How does a small protein grip a site where exposed strand backbone and aromatic rings lie among loops full of mixed charges? Backbone groups need hydrogen-bond partners, rings need nonpolar cover, and any charge taken out of water needs compensation. That is the problem posed by the antirestriction protein ArdR from Azotobacter beijerinckii.

Target sequence: MTEPNEMERLPTPDEAAGMAWWNNLTEVARCFWLERSTTGTVAEAYAAFKREQALPMTLRAAADHWRLTNQERSGGVVLIWQGAVYGWKNCLRDAAHEQPGAYAVDEAGHIFIAEGGNEYDGAKCWVAVAPSN

Starting binder, a 71-residue minibinder: QTVTMRQLIEAALKSDSRAARANRRRFRPFYDAYRAGDDDSLDDYVIPVNSPRAREMLRGAPPEEVAELLQ

A model of the two together, with the target as the first chain:
């Protein structure tokens, strides 16, 4: 049997991990992650947490790879759109030059996202992305 | 390799075709920086020359100018 439709089943490892994670959150943290979910379920909150946990490492890896192959361009920020590096500039400025949702990663690994605005006028500001644990 | 944003804008500005004018609207903040003389935002901004963004910015640019950047 692949699924016991008539009987209560044991949770999958992912479901158990998500429940354990949820049970250890403060009330404030629970509210935070529910707001980032589509339907307000613990499963969607946990999925959002896992995506947020993995994203900083993915962005840093892409930036580090670019810097290794472009060593003449020290400092500044590496620009990333939808997982792919699309540029570099010498400092974090001019959010309007980037699309909303673009990421910037500095040499120390700090991550910023371009927020606000639209695709024609560009973003309104850079916002720091909190590091994951 | 990479090219600077100034190189892309200057190549694109050598054409006044409808495609080139549409691209000026699409990339307006960079052209505003160019007209304002904001050298840092253009000379210290690089993108891969074979990237989708570079191709979009060079749409309508004269083929000789594009070839010079791709060398």
């Amino acid at each position: 049997m692949t699924e016991p439709n008539e009987m209560e089943r044991l949770p999958t490892p992912d479901e158990a991990a998500g429940m354990a994670w949820w049970n250890n959150l403060t009330e404030v943290a629970r509210c935070f992650w529910l707001e980032r979910s589509t339907t307000g379920t613990v499963a969607e909150a946990y999925a959002a947490f896992k995506r947020e946990q993995a994203l900083p490492m993915t962005l840093r890896a892409a930036a580090d790879h670019w810097r290794l192959t472009n060593q003449e361009r020290s400092g500044g920020v590496v620009l990333i759109w939808q997982g792919a590096v699309y540029g570099w500039k010498n400092c974090l400025r001019d959010a309007a030059h980037e699309q909303p949702g673009a990421y910037a990663v500095d040499e120390a690994g700090h991550i910023f996202i371009a927020e606000g605005g639209n695709e024609y006028d560009g973003a309104k500001c850079w916002v720091a992305v909190a590091p994951s644990n | 390799q990479t090219v600077t944003m100034r190189q892309l804008i200057e190549a694109a500005l050598k054409s006044d075709s409808r495609a080139a004018r549409a691209n000026r609207r699409r990339f307006r903040p960079f052209y505003d920086a160019y007209r304002a003389g904001d050298d840092d935002s253009l000379d210290d901004y690089v993108i891969p020359v074979n990237s989708p963004r570079a191709r979009e910015m060079l749409r309508g640019a004269p083929p000789e100018e594009v070839a010079e950047l791709l060398q």

All structures and binding changes here come from a computer model judging predicted interfaces, and none is measured.

At the start, binder residues 44 to 47 run along the target from Gly87 to Asn90. The binder's second helix meets target His97 and Asp121, and its Arg53 reaches target Tyr86 and Glu98. Below, residues numbered up to 53 are the binder's and higher numbers are the target's. Each round modifies the running best and is compared with it.

## Round 1

Q: Consider aspartate 40 to glycine. Does it raise, lower, or preserve predicted binding?

A: It preserves it. Either residue, in the third helix, only grazes target Arg93. Binder Asp38 loses its salt bridge to that arginine while the backbones of Ser41 and Asp44 gain hydrogen bonds to it, perhaps an even trade. The starting design remains the running best.

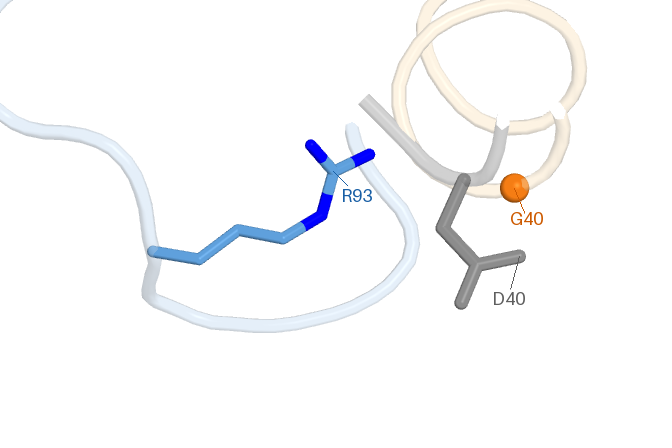
Aspartate 40 to glycine near target Arg93, with the old side chain gray, the new one orange and target residues blue. Each close-up shows one of several predicted models, with close polar atoms joined by dashes; the text counts only contacts that most of the models share.

## Round 2

Q: Is the combined effect of aspartate 40 to proline, serine 41 to leucine, aspartate 43 to arginine and aspartate 44 to serine positive, negative, or null?

A: Strongly negative for predicted affinity, and the set is dropped. The model cannot place the binder reliably. Asp44 normally hydrogen-bonds to target Asn90, and the others lie near Arg73, Arg93 and His97. Removing so much negative charge beside arginines may hurt, but no single replacement can be blamed.

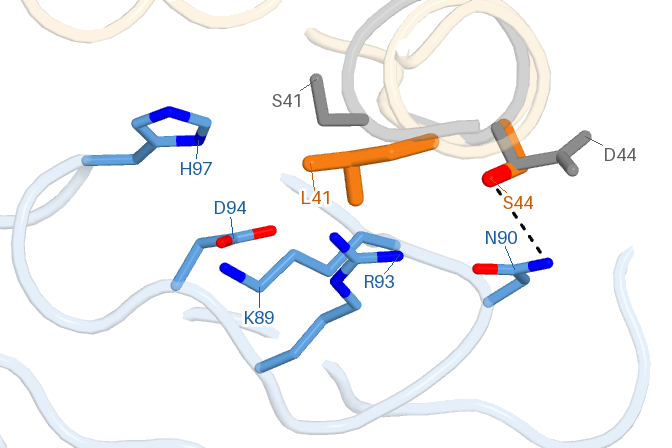
Aspartate 44 to serine and serine 41 to leucine, with target Asn90, Arg93 and His97.

## Round 3

Q: What's the binding outcome of valine 46 to alanine?

A: No meaningful shift is predicted, and valine stays. Alanine keeps this strand position's backbone hydrogen bond with target Trp88, still rests against the ring and also meets Arg73. The backbone pairing probably matters more than side-chain size.

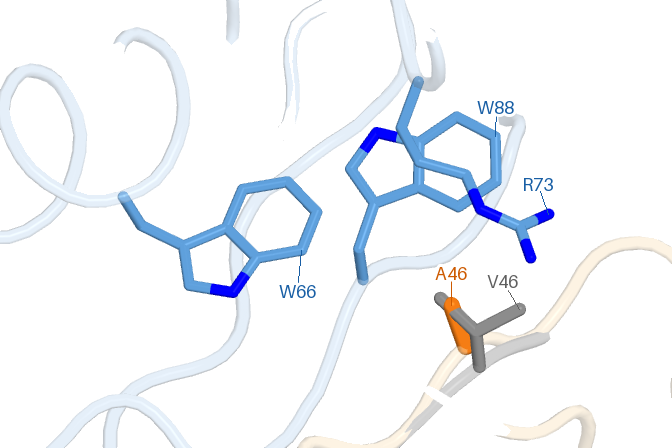
Valine 46 to alanine, with target Trp66, Arg73 and Trp88.

## Round 4

Q: Is phenylalanine 30 to tyrosine likely to strengthen binding?

A: No, the model expects it to weaken binding, so it is discarded. Both rings lie against target His97 from the second helix. The new hydroxyl bonds to the histidine's backbone, but binder Pro29 loses its own bond to His97, and Asp38 its salt bridge to Arg93. The added polar group may not repay the cost of leaving water.

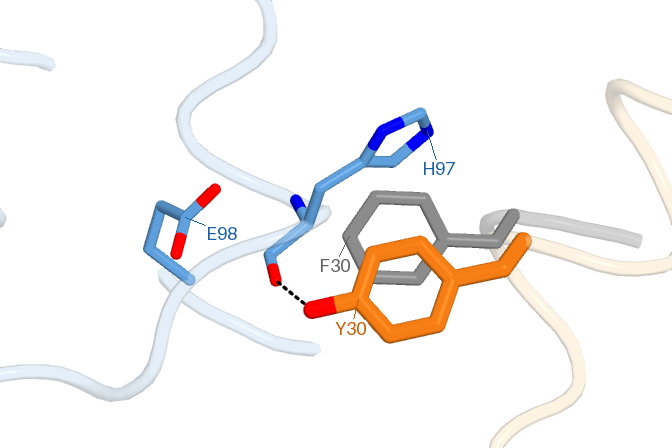
Phenylalanine 30 to tyrosine beside target His97 and Glu98.

## Round 5

Q: What happens to affinity when isoleucine 47 to valine is introduced?

A: Predicted affinity rises, giving a new running best. Isoleucine presses against target Gly87, whereas valine only brushes Tyr86 and Gly87. Its strand neighbours gain contacts, Val46 with target Trp66 and Pro48 with Tyr86. A shorter side chain plausibly lets the strand settle better.

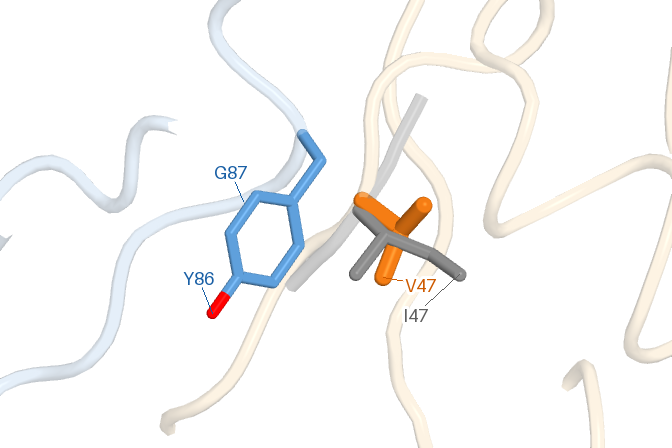
Isoleucine 47 to valine by target Tyr86 and Gly87.

## Round 6

Q: Is valine 47 to tyrosine likely to be harmful to binding?

A: Yes, the prediction is much worse, and valine stays. The ring makes fuller contact with target Tyr86 and Gly87, but binder Tyr45 gives up Leu79 and Glu98 and bonds to Asp94 and His97 instead. Bulk at 47 seems to dislodge Tyr45.

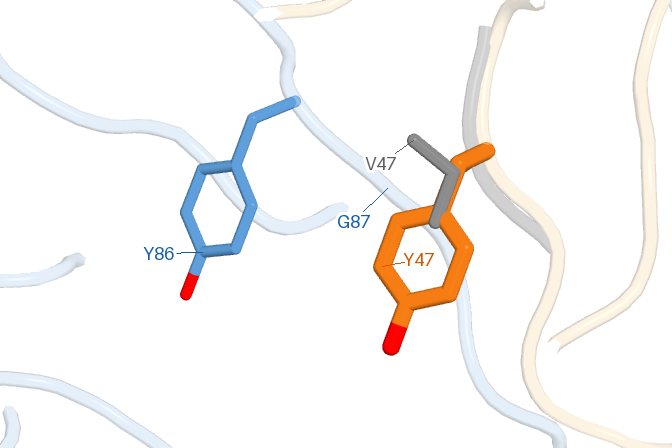
Valine 47 to tyrosine by target Tyr86 and Gly87.

## Round 7

Q: Consider phenylalanine 30 to leucine. Does it raise, lower, or preserve predicted binding?

A: It raises it, and this becomes the running best. Leucine still covers target His97. Binder Pro29 now meets Asp121, and the backbones of Ser41 and Asp44 bond to Arg93, though Asp44 loses a hydrogen bond to Asn90. Those Arg93 bonds also appear with tyrosine, so the likelier explanation is that a compact, nonpolar side chain fits better than either ring.

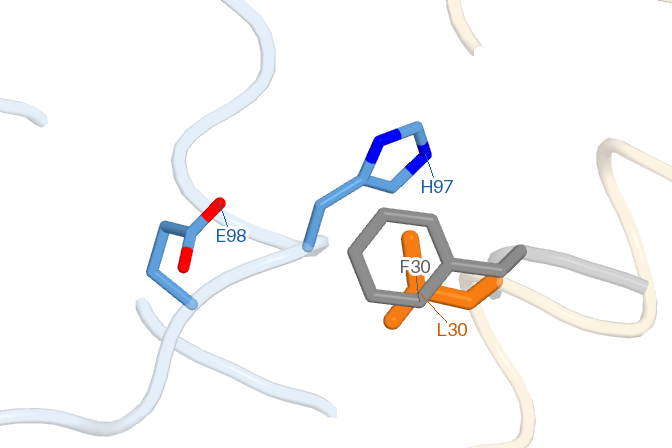
Phenylalanine 30 to leucine beside target His97 and Glu98.

## Round 8

Q: Together, are arginine 25 to isoleucine, arginine 26 to valine, arginine 28 to tyrosine and tyrosine 45 to asparagine positive, negative, or null for affinity?

A: Sharply negative in the prediction, and none is kept. No dependable bound arrangement emerges. Arg25 and Arg26 had only glancing contacts, but Arg28 paired with target Asp121, and Tyr45 nestled among Leu79, Lys89 and Glu98. Either of those losses could matter.

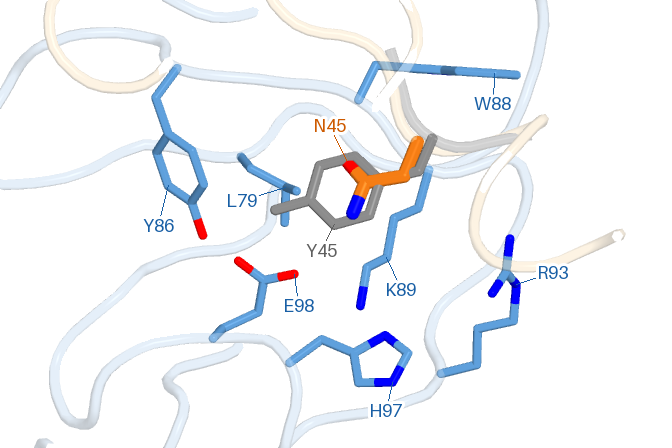
Tyrosine 45 to asparagine among target Leu79, Lys89 and Glu98.

## Round 9

Q: What's the binding outcome of aspartate 44 to asparagine?

A: The model sees no real shift, and aspartate stays. The similarly shaped amide keeps the backbone pairing and contact with target Asn90. The backbone bond to Arg93 goes, while binder Asp40 forms a salt bridge with it. Charge at 44 appears dispensable.

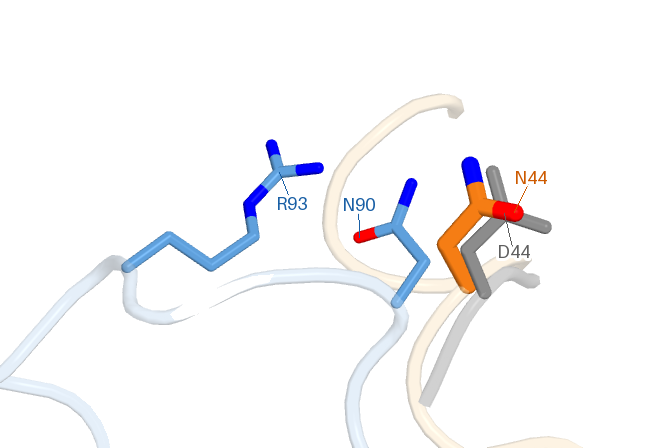
Aspartate 44 to asparagine with target Asn90 and Arg93.

## Round 10

Q: Is proline 48 to leucine likely to strengthen binding?

A: No, it is predicted to be neutral, and proline stays. Leucine adds contact with target Val85 and, having the amide hydrogen that proline lacks, pairs with the backbone of Tyr86. Binder Val46 loses Trp66, however, and Arg53 its salt bridge to Glu98, which may cancel the gain.

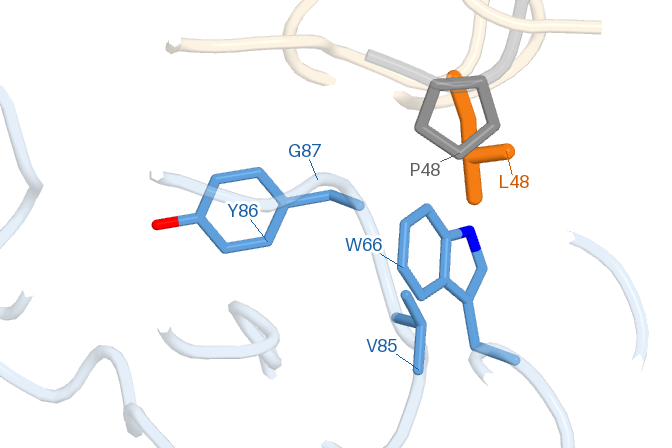
Proline 48 to leucine along target Val85, Tyr86 and Gly87.

## Round 11

Q: What happens to affinity with glutamine 1 to glycine, asparagine 23 to valine, serine 41 to alanine and valine 49 to lysine?

A: Computed affinity rises, and all four enter the running best. Only position 41 steadily touches the target, keeping its backbone bond to Arg93. Elsewhere, Pro29 leaves target Ala96 and Arg53 loses its salt bridge to Glu98. The contacts do not explain the gain, and no one replacement can take credit.

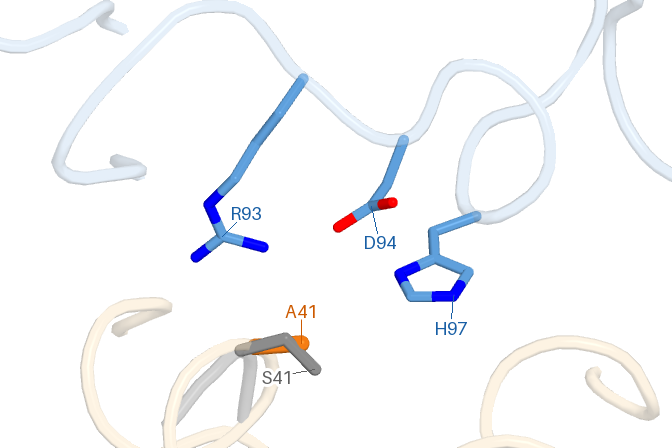
Serine 41 to alanine near target Arg93, Asp94 and His97.

## Round 12

Q: Is arginine 26 to lysine likely to be harmful to binding?

A: No, it is modelled as neutral, and arginine stays. From the second helix, arginine skims target Gln99 and Glu119. Lysine keeps the charge and skims only Glu119, so little seems to be at stake.

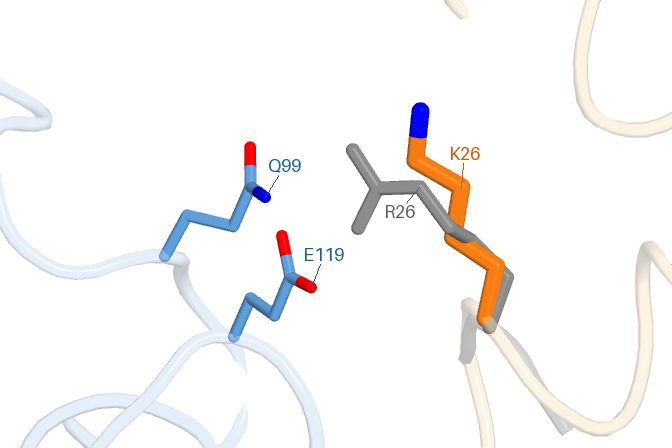
Arginine 26 to lysine near target Gln99 and Glu119.

## Round 13

Q: Consider arginine 26 to glutamine. Does it raise, lower, or preserve predicted binding?

A: It preserves it, leaving the running best unchanged. Glutamine also just reaches target Glu119, and binder Arg53 regains its salt bridge to Glu98. Even the positive charge at 26 looks optional.

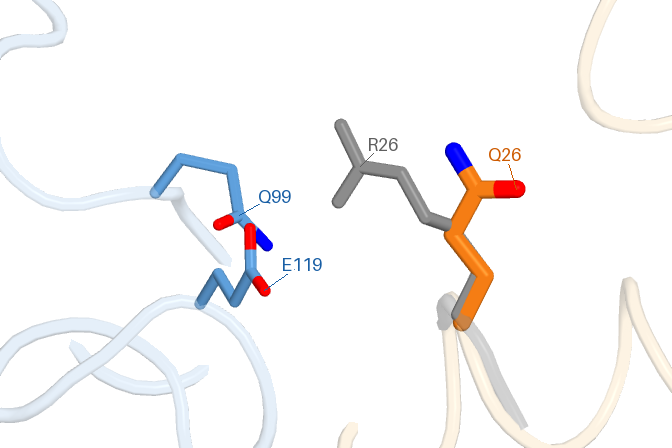
Arginine 26 to glutamine near target Gln99 and Glu119.

## Round 14

Q: Is the effect of alanine 41 to phenylalanine on affinity positive, negative, or null?

A: Negative, the model predicts, so alanine stays. The ring leans on target Arg93 and His97, but the backbones of residues 41 and 44 no longer bond to Arg93. Bulk probably holds the arginine away from the third helix.

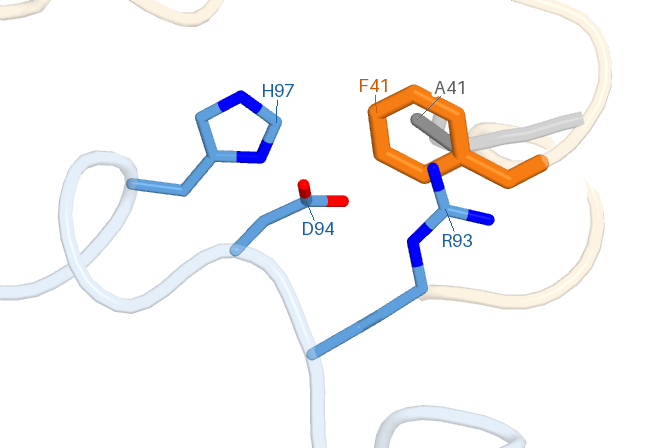
Alanine 41 to phenylalanine with target Arg93, Asp94 and His97.

## Round 15

Q: What's the binding outcome of leucine 30 to phenylalanine, alanine 41 to serine, aspartate 44 to asparagine and valine 47 to isoleucine?

A: A predicted reduction, and the set is dropped. Residues 41 and 44 lose their backbone bonds to target Arg93, and Pro29 leaves Asp121, although Asp38 regains its salt bridge to Arg93. Undoing the earlier gains at 30 and 47 is a plausible cause, but this round cannot separate the replacements.

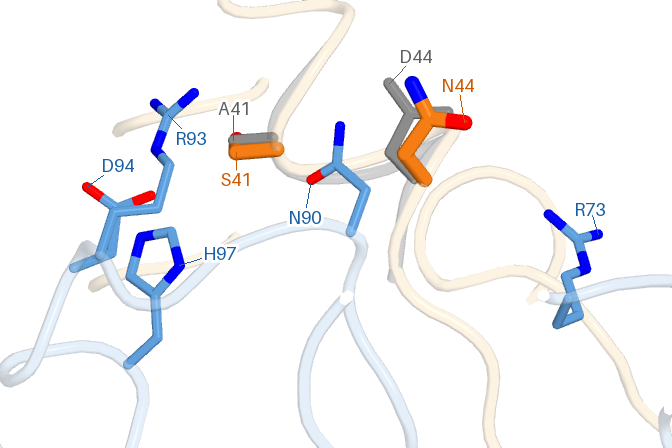
Aspartate 44 to asparagine and alanine 41 to serine, with target Asn90, Arg93 and His97.

## Round 16

Q: Are arginine 28 to lysine, proline 29 to isoleucine, alanine 33 to glutamate and tyrosine 45 to methionine together likely to strengthen binding?

A: No, predicted binding is far weaker, and none is kept. Lysine fails to hold target Asp121 or the Tyr120 backbone as arginine did. Methionine keeps Lys89 and meets His97, but loses Leu79 and Glu98. These losses, along with the backbone bonds to Arg93, seem to outweigh Ile29 reaching Ala96 and Glu33 bonding to His97.

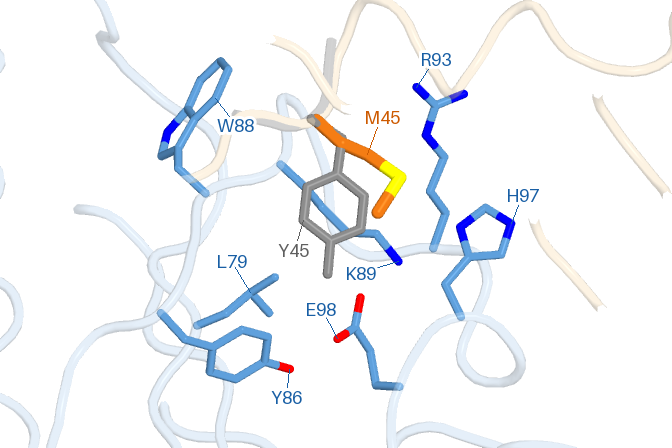
Tyrosine 45 to methionine among target Leu79, Lys89, His97 and Glu98.

## Round 17

Q: What happens to affinity with leucine 30 to methionine, alanine 33 to methionine, aspartate 44 to glutamate and tyrosine 45 to phenylalanine?

A: Predicted affinity falls steeply, and the running best stands. Both methionines touch target His97, and Glu44 gains a salt bridge to Arg73. Phe45, lacking a hydroxyl, cannot bond to Glu98 and keeps only Lys89, while Arg28 loses its salt bridge to Asp121. These losses are suspects, though no replacement is isolated.

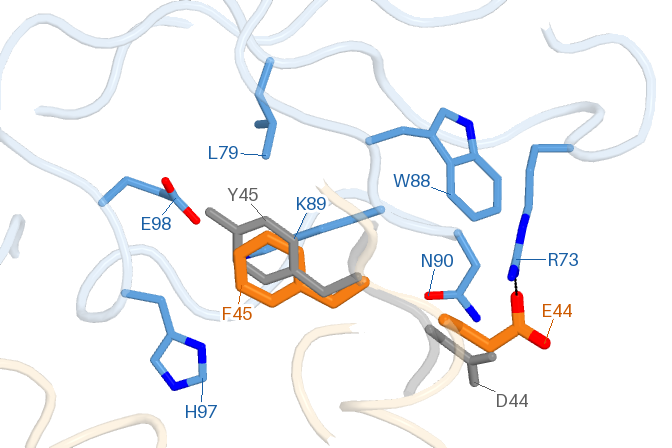
Tyrosine 45 to phenylalanine and aspartate 44 to glutamate, with target Arg73, Leu79, Lys89 and Glu98.

## What this target wants

The overall best comes from round 11 and also carries Val47 and Leu30. It is predicted to bind far better than the start, through a confidently modelled interface.

Final binder: GTVTMRQLIEAALKSDSRAARAVRRRFRPLYDAYRAGDDDALDDYVVPKNSPRAREMLRGAPPEEVAELLQ

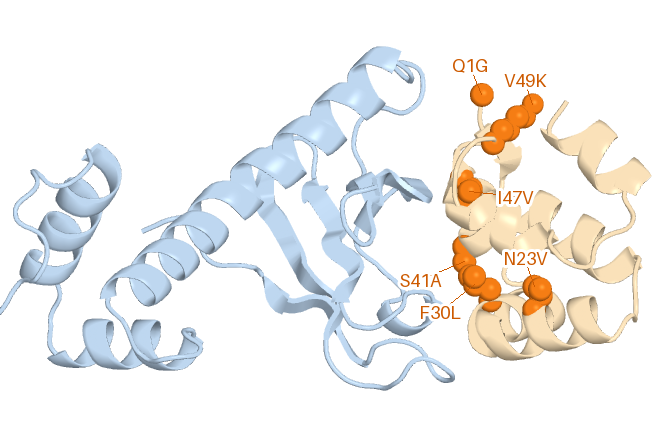
The final complex, with the target pale blue, the binder pale orange and side chains that differ from the start as orange spheres.

The predictions favor backbone pairing of binder residues 44 and 46 with target Asn90 and Trp88, with Pro48 and Arg53 against Tyr86. They also favor keeping Tyr45, whose ring meets Leu79 and Lys89 and whose hydroxyl bonds to Glu98, and Arg28, which holds Asp121 and the Tyr120 backbone. Every design replacing either fares far worse, though always with other changes present.

Around these anchors, the model prefers modest side chains: leucine at 30 against His97, valine at 47 beside Gly87, and a small residue at 41 that leaves Arg93 access to the backbone. Positions 26, 40, 44, 46 and 48 tolerate the single replacements tried. The predictions argue against aromatic bulk at 30, 41 and 47, and against new contacts that come at the expense of a neighbour's.